Scientist: The target is an HxlR-family transcriptional regulator. Its sequence: MLKFKGNEYSCSMELTLDIIGGKWKPLIIWHLGKKTMRFSELKKTLPNITQKMLTQQLRALEEDQLVNRFVYTQVPPKVEYSLTERGKTLLPVLSTLCEWAIGYSNSLEDN

The starting nanobody, numbered sequentially like the target: DVQLQASGGGSVQAGGSLRLSCVASQNLDDFMSLGWYRQVPGSQRERVALIAQEYALYAGSVEGRFTISRDNAKNSIYLQMNNLKPEDSAVYYCRALDSRIYWGQGTQVTVSS

The two are predicted to dock like this:
Amino acid sequence: MLKFKGNEYSCSMELTLDIIGGKWKPLIIWHLGKKTMRFSELKKTLPNITQKMLTQQLRALEEDQLVNRFVYTQVPPKVEYSLTERGKTLLPVLSTLCEWAIGYSNSLEDN
Amino acid sequence: DVQLQASGGGSVQAGGSLRLSCVASQNLDDFMSLGWYRQVPGSQRERVALIAQEYALYAGSVEGRFTISRDNAKNSIYLQMNNLKPEDSAVYYCRALDSRIYWGQGTQVTVSS
């Protein structure tokens, strides 16, 4: 039985989905793995995400200590996002999913 | 185009060590991950080790015996293989990933009992 933030999980996949599930969280982590980004830069890499949804996703990732949010005290304020060290540990895991997806896509387009 | 040059294969007795090297034609930070794969004739290539920045993943069969590392100054990744077993015999390939997968040529590792 795994415990996380006061919840108990009998299946580690359920815990995984609670932390990084959905379309947006893995994509946010993937893009932030390449560089630190401002909100607008990150939004551009995520077509069709709303500003509200991206804000919610980033807040959840920050709460789970996977993403850093840094606010520069200038006018207008500059806000940057990056992966924490914990967040970076997901990068090799996500790359295995990408590898699987490339292989799967290629097999469906087999001529 | 991305070029990956693997080297360091050879023959060793069981229990021995080898170190594989792979030199990329460009900065390693251009890739999301790099890794080592191996293939025995008649089988699919299997993942041995991946590295993304400083964080590595290993196949269960090699964990504790193999270490992947990177040297950005030399555009190189390495695979230190210790306590080698006959079942580690294979052609080893280095691989880079961004939006595509890039493969190096293989280097043969043969472990005799």

Where does it sit?

Colleague: On a helical surface including the target's Trp30, Leu91, Pro92 and Glu99. All structures and outcomes here are computed, with no experimental check. Each round makes replacements in the binder and compares the result with the template, the best design so far.

Scientist: Would I regret ordering methionine 32 to phenylalanine with tyrosine 55 to aspartate?

Colleague: Probably; predicted binding falls sharply. In CDR1, Met32 lay against the target's Trp30 and Leu91. In CDR2, Tyr55 covered target residues Lys88, Thr89 and Pro92 and hydrogen-bonded to Glu85. No reliable pose emerges, so neither replacement can be singled out.

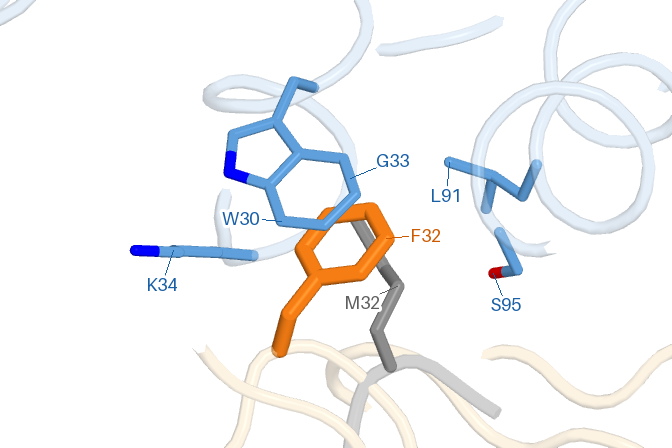
Methionine 32 to phenylalanine near target Trp30 and Leu91, with the old side chain gray, the new orange and the target blue. Only one of the repeated predictions is pictured each time, with dashes for its possible hydrogen bonds; the text goes by what most predictions agree on, which may be fewer bonds.

Scientist: Consider arginine 95 to phenylalanine. Does it raise, lower or preserve binding?

Colleague: It raises predicted binding, giving a new template. This CDR3 position trades a salt bridge with the target's Glu99 for packing against it, while binder Leu50 gains contact with target Pro92 and Ser95. The bridge may be dispensable because framework Arg47 already pairs with Glu99.

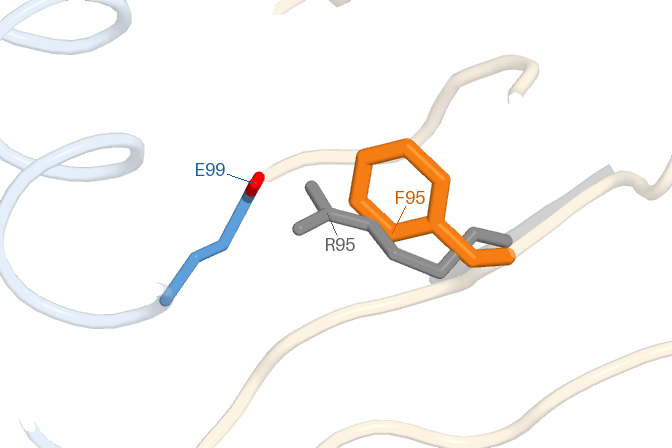
Arginine 95 to phenylalanine beside target Glu99.

Scientist: With leucine 57 to glutamate and arginine 100 to glutamine, would binding stay the same?

Colleague: No, it is predicted to decrease. CDR2 position 57 keeps the target's Pro92 but loses Val93, perhaps because glutamate is less hydrophobic. CDR3 position 100 only grazes target Ile102 either way.

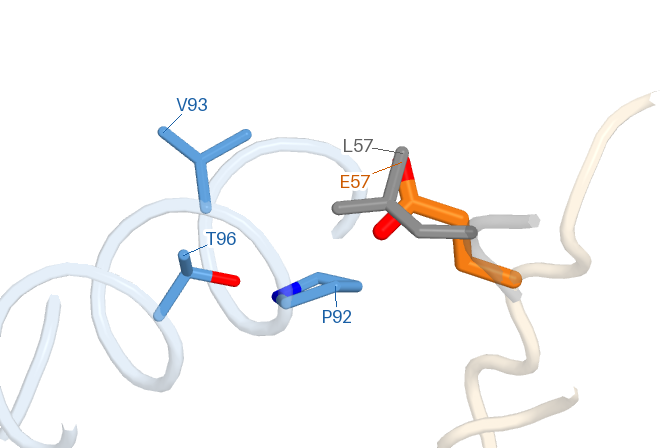
Leucine 57 to glutamate near target Pro92 and Val93.

Scientist: Is arginine 100 to glutamine worth it alone?

Colleague: Not for binding; little change is expected, and the template stays. Both side chains just brush the target's Ile102, which suggests Glu57 caused the previous drop.

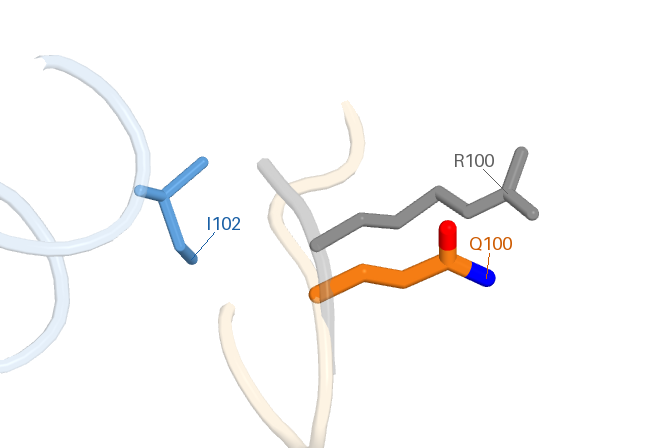
Arginine 100 to glutamine near target Ile102.

Scientist: What verdict would you give glutamine 53 to glycine?

Colleague: Unfavourable; predicted binding goes down. CDR2's Gln53 hydrogen-bonded to the target's Gly33 backbone and rested on Lys88 and Leu91. Glycine, lacking a side chain, holds none of these.

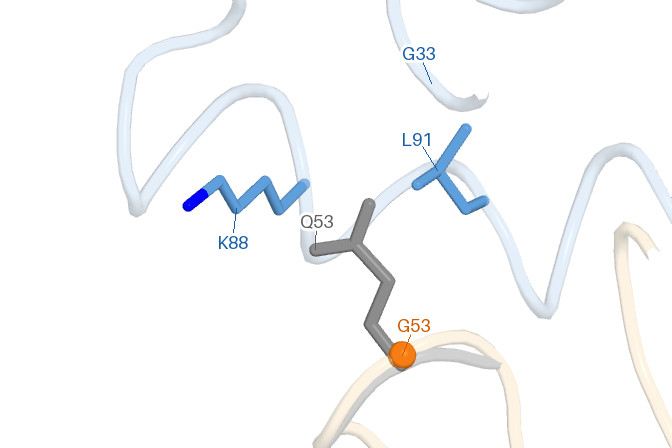
Glutamine 53 to glycine near target Gly33, Lys88 and Leu91.

Scientist: Beneficial, detrimental or neutral: leucine 50 to isoleucine, alanine 52 to valine, glutamine 53 to phenylalanine and leucine 57 to glutamate?

Colleague: Beneficial in the prediction; all four CDR2 replacements enter the template. Val52 adds the target's Trp30 to its Leu91 and Pro92 contacts. Phe53 gives up the hydrogen bond but spreads across target Trp30, Gly33, Lys34 and Leu91. Ile50 loosens its contacts, and Glu57 again loses target Val93. Better hydrophobic coverage plausibly outweighs those losses, though no replacement is isolated.

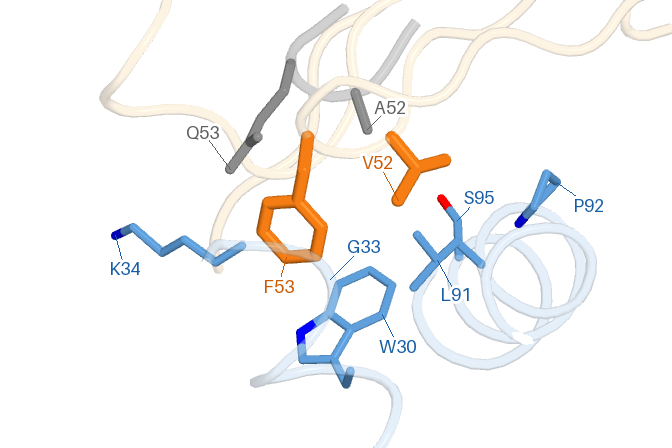
Glutamine 53 to phenylalanine and alanine 52 to valine near target Trp30 and Leu91, with the old binder laid onto the new pose.

Scientist: Would I regret serine 33 to tryptophan with leucine 97 to valine?

Colleague: Probably; modelled binding gets much worse. In CDR1, tryptophan touches more surface but loses serine's hydrogen bond to the target's Ser95. In CDR3, the shorter valine leaves target Cys98 and Glu99 and scarcely reaches Ile102. Either loss could matter.

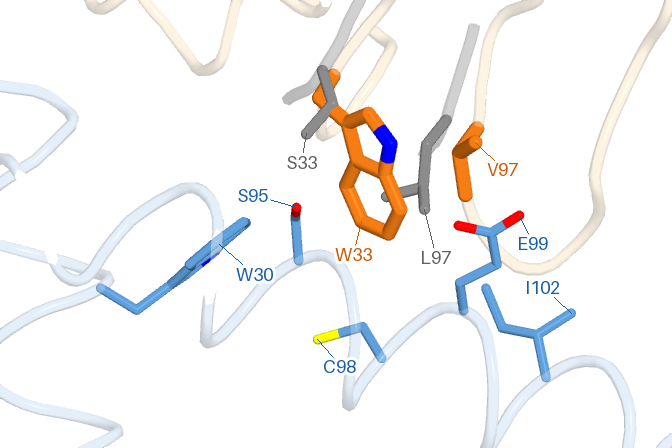
Serine 33 to tryptophan and leucine 97 to valine near target Ser95, Cys98 and Ile102.

Scientist: Consider serine 33 to glycine, valine 52 to serine, glutamate 57 to glycine and phenylalanine 95 to methionine. Which way does binding move?

Colleague: Far down, by prediction, with no dependable pose. Together they remove the hydroxyl that bonded to the target's Ser95 and alter side chains resting on its Trp30, Pro92 and Glu99. Their separate effects are unknown.

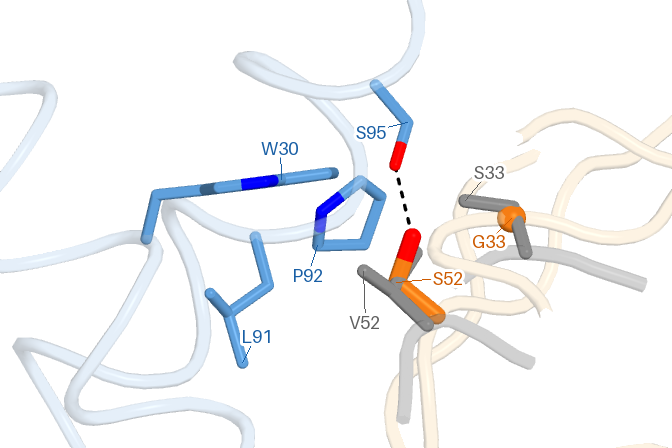
Valine 52 to serine and serine 33 to glycine near target Trp30 and Ser95.

Scientist: With isoleucine 50 to valine, phenylalanine 53 to glutamate, tyrosine 55 to phenylalanine and phenylalanine 95 to glycine, would binding hold?

Colleague: No, a steep decrease is predicted, and the pose is uncertain. Losing the rings that covered the target's Trp30 and Glu99 may be costly, but all four changed together.

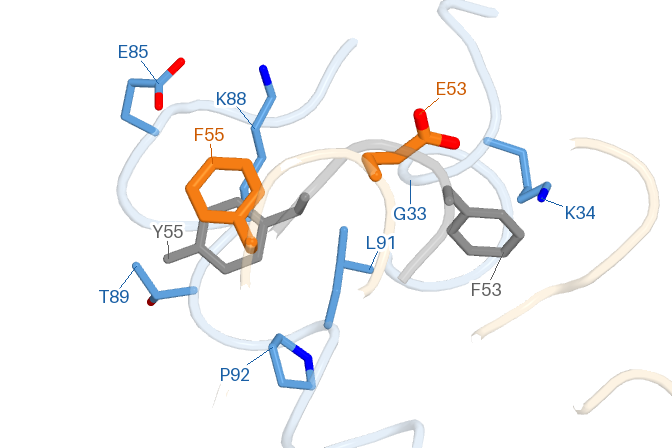
Tyrosine 55 to phenylalanine and phenylalanine 53 to glutamate near target Lys88, Leu91 and Pro92.

Scientist: I'm thinking about tyrosine 55 to phenylalanine, leucine 97 to phenylalanine, aspartate 98 to glutamate and arginine 100 to isoleucine. Worth it?

Colleague: Probably not; binding is predicted to fall a long way. Phe55 keeps tyrosine's packing, Phe97 exchanges the target's Glu99 for Trp30, and binder positions 98 and 100 contribute little contact. These shifts don't explain so large a drop.

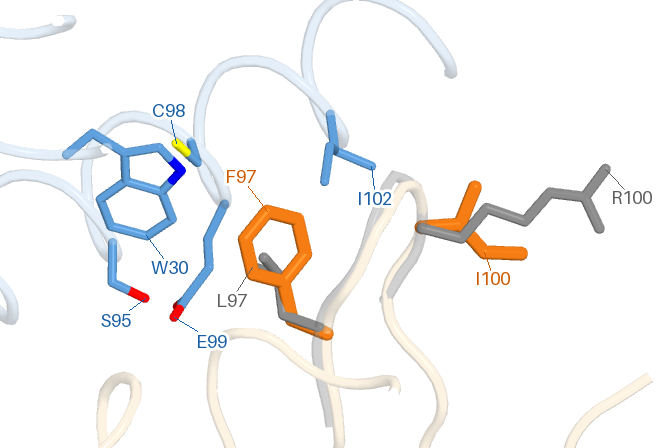
Leucine 97 to phenylalanine and arginine 100 to isoleucine near target Trp30 and Ile102.

Scientist: Your verdict on glutamate 54 to aspartate with arginine 100 to glutamine?

Colleague: Favourable; predicted binding goes up, and both join the template. CDR2's Asp54 just brushes the target's Gly33, while Gln100 now hydrogen-bonds to target Asn106, amide to amide. That glutamine was neutral earlier, so any benefit seems to depend on the surrounding design.

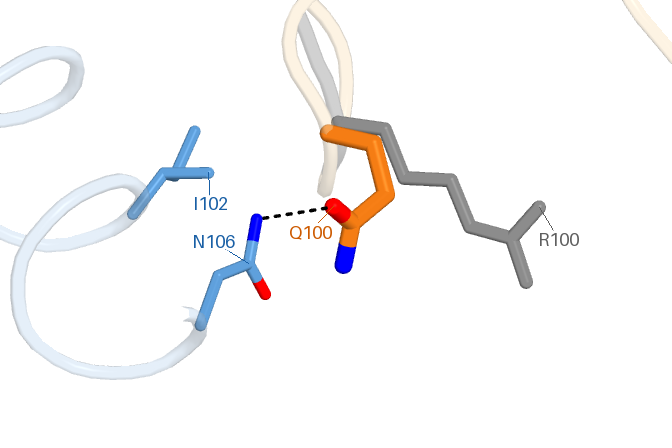
Arginine 100 to glutamine near target Ile102 and Asn106.

Scientist: Choose a label for valine 52 to tyrosine.

Colleague: Strongly detrimental, as modelled. Tyrosine reaches the target's Ser95 but loses Trp30. Binder Phe53 leaves target Leu91, and binder Arg47 loses hydrogen bonds to target Thr96 and the Pro92 backbone. The larger ring probably disturbs the fit, despite a new salt bridge from binder Asp54 to target Lys88.

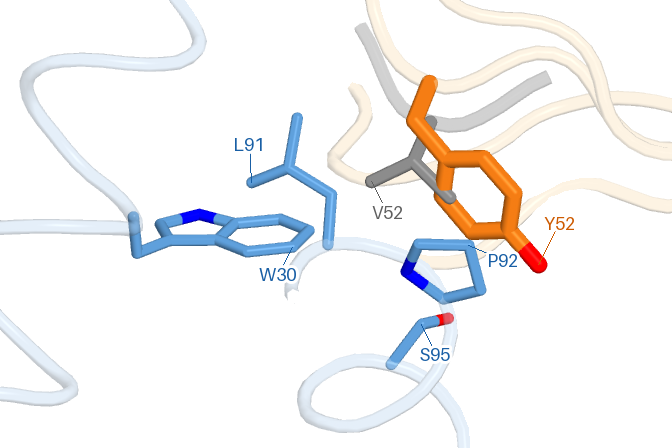
Valine 52 to tyrosine near target Trp30, Leu91 and Pro92.

Scientist: Would I regret valine 52 to alanine with phenylalanine 53 to tyrosine?

Colleague: Probably; expected binding is far weaker. Alanine keeps only the target's Leu91, which Tyr53 loses, and binder Gln100 no longer bonds to target Asn106. Thinner hydrophobic packing is a plausible cause.

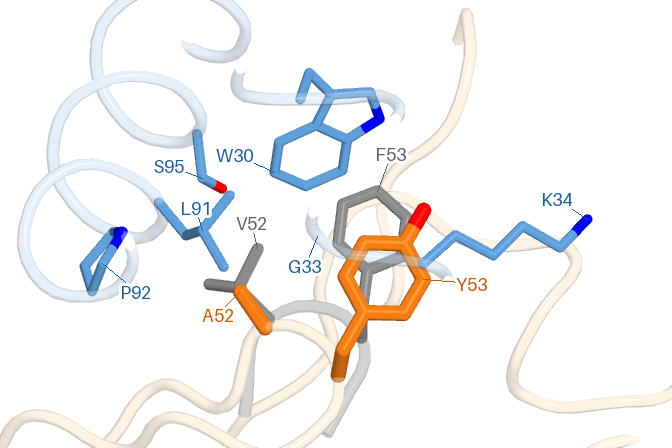
Phenylalanine 53 to tyrosine and valine 52 to alanine near target Trp30 and Leu91.

Scientist: Consider aspartate 54 to threonine, tyrosine 55 to phenylalanine, leucine 97 to phenylalanine and glutamine 100 to tyrosine. Is binding raised, lowered or preserved?

Colleague: Greatly lowered, in the model. Positions 54 and 55 keep their contacts and Phe97 adds the target's Ser95. Tyr100 rests on target Asn106 without hydrogen-bonding, and binder Arg47 and Val52 lose target Pro92. The blame can't be divided.

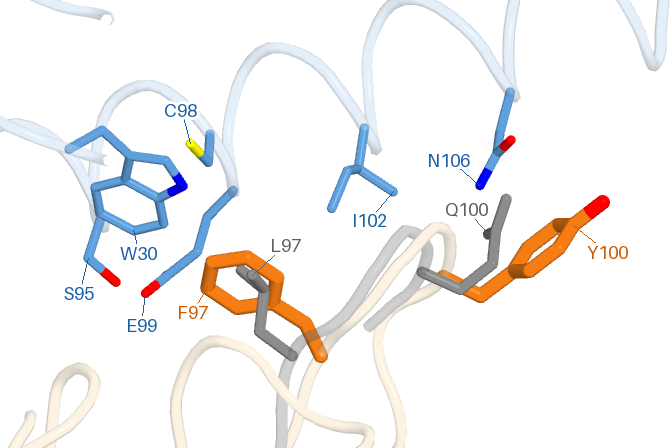
Leucine 97 to phenylalanine and glutamine 100 to tyrosine near target Ser95 and Asn106.

Scientist: If phenylalanine 53 to leucine were the only difference, would binding remain the same?

Colleague: No, a large decrease is predicted. Leucine keeps the target's Gly33 and Lys34 but loses Trp30 and Leu91. Being hydrophobic seems insufficient; the ring's reach and shape probably matter.

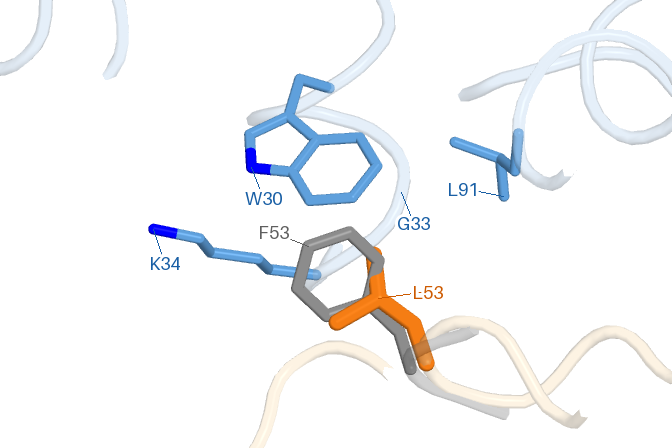
Phenylalanine 53 to leucine near target Trp30, Gly33, Lys34 and Leu91.

Scientist: Are valine 52 to phenylalanine, glutamate 57 to asparagine, serine 99 to leucine and glutamine 100 to isoleucine worth it?

Colleague: Probably not; predicted binding drops heavily, with no trustworthy pose. Phe52 may crowd the site as tyrosine seemed to, and isoleucine's side chain cannot hydrogen-bond to the target's Asn106, but neither is tested alone.

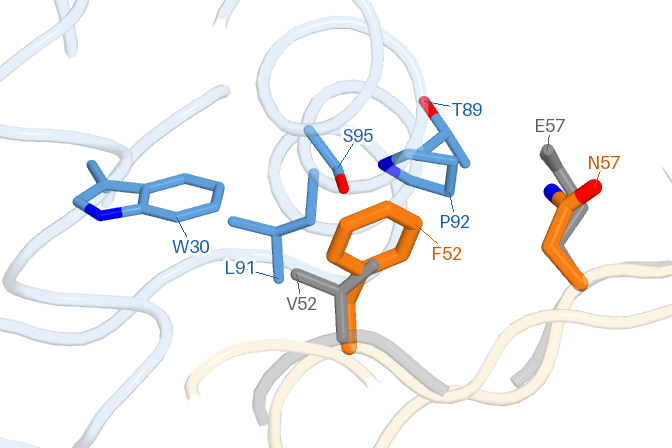
Valine 52 to phenylalanine and glutamate 57 to asparagine near target Trp30 and Pro92, with the variant laid onto the template's pose.

Scientist: Which design comes out best?

Colleague: The template that gained Asp54 and Gln100, predicted to bind far better than the start: DVQLQASGGGSVQAGGSLRLSCVASQNLDDFMSLGWYRQVPGSQRERVAIIVFDYAEYAGSVEGRFTISRDNAKNSIYLQMNNLKPEDSAVYYCFALDSQIYWGQGTQVTVSS

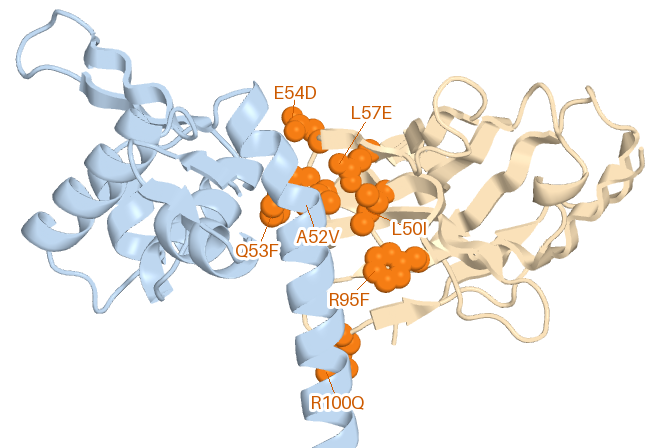
The final complex, target pale blue and binder pale orange, with side chains that differ from the start as orange spheres.

Scientist: So what does this target want?

Colleague: The predictions favour close hydrophobic coverage of its Trp30, Leu91 and Pro92, using a compact valine at binder position 52, phenylalanine at 53, and Met32 and Tyr55 alongside. Around target Glu99 and Ile102, they favour packing from binder Phe95, Leu97 and Ile101. The best design also keeps polar anchors: binder Ser33 to target Ser95, binder Tyr37 and Arg47 to target Glu99, and binder Gln100 to target Asn106.

The clearest things to avoid are tyrosine at 52 and glycine or leucine at 53. Replacing binder Ser33, Tyr55 or Leu97 also looks risky, though that evidence comes only from combined replacements.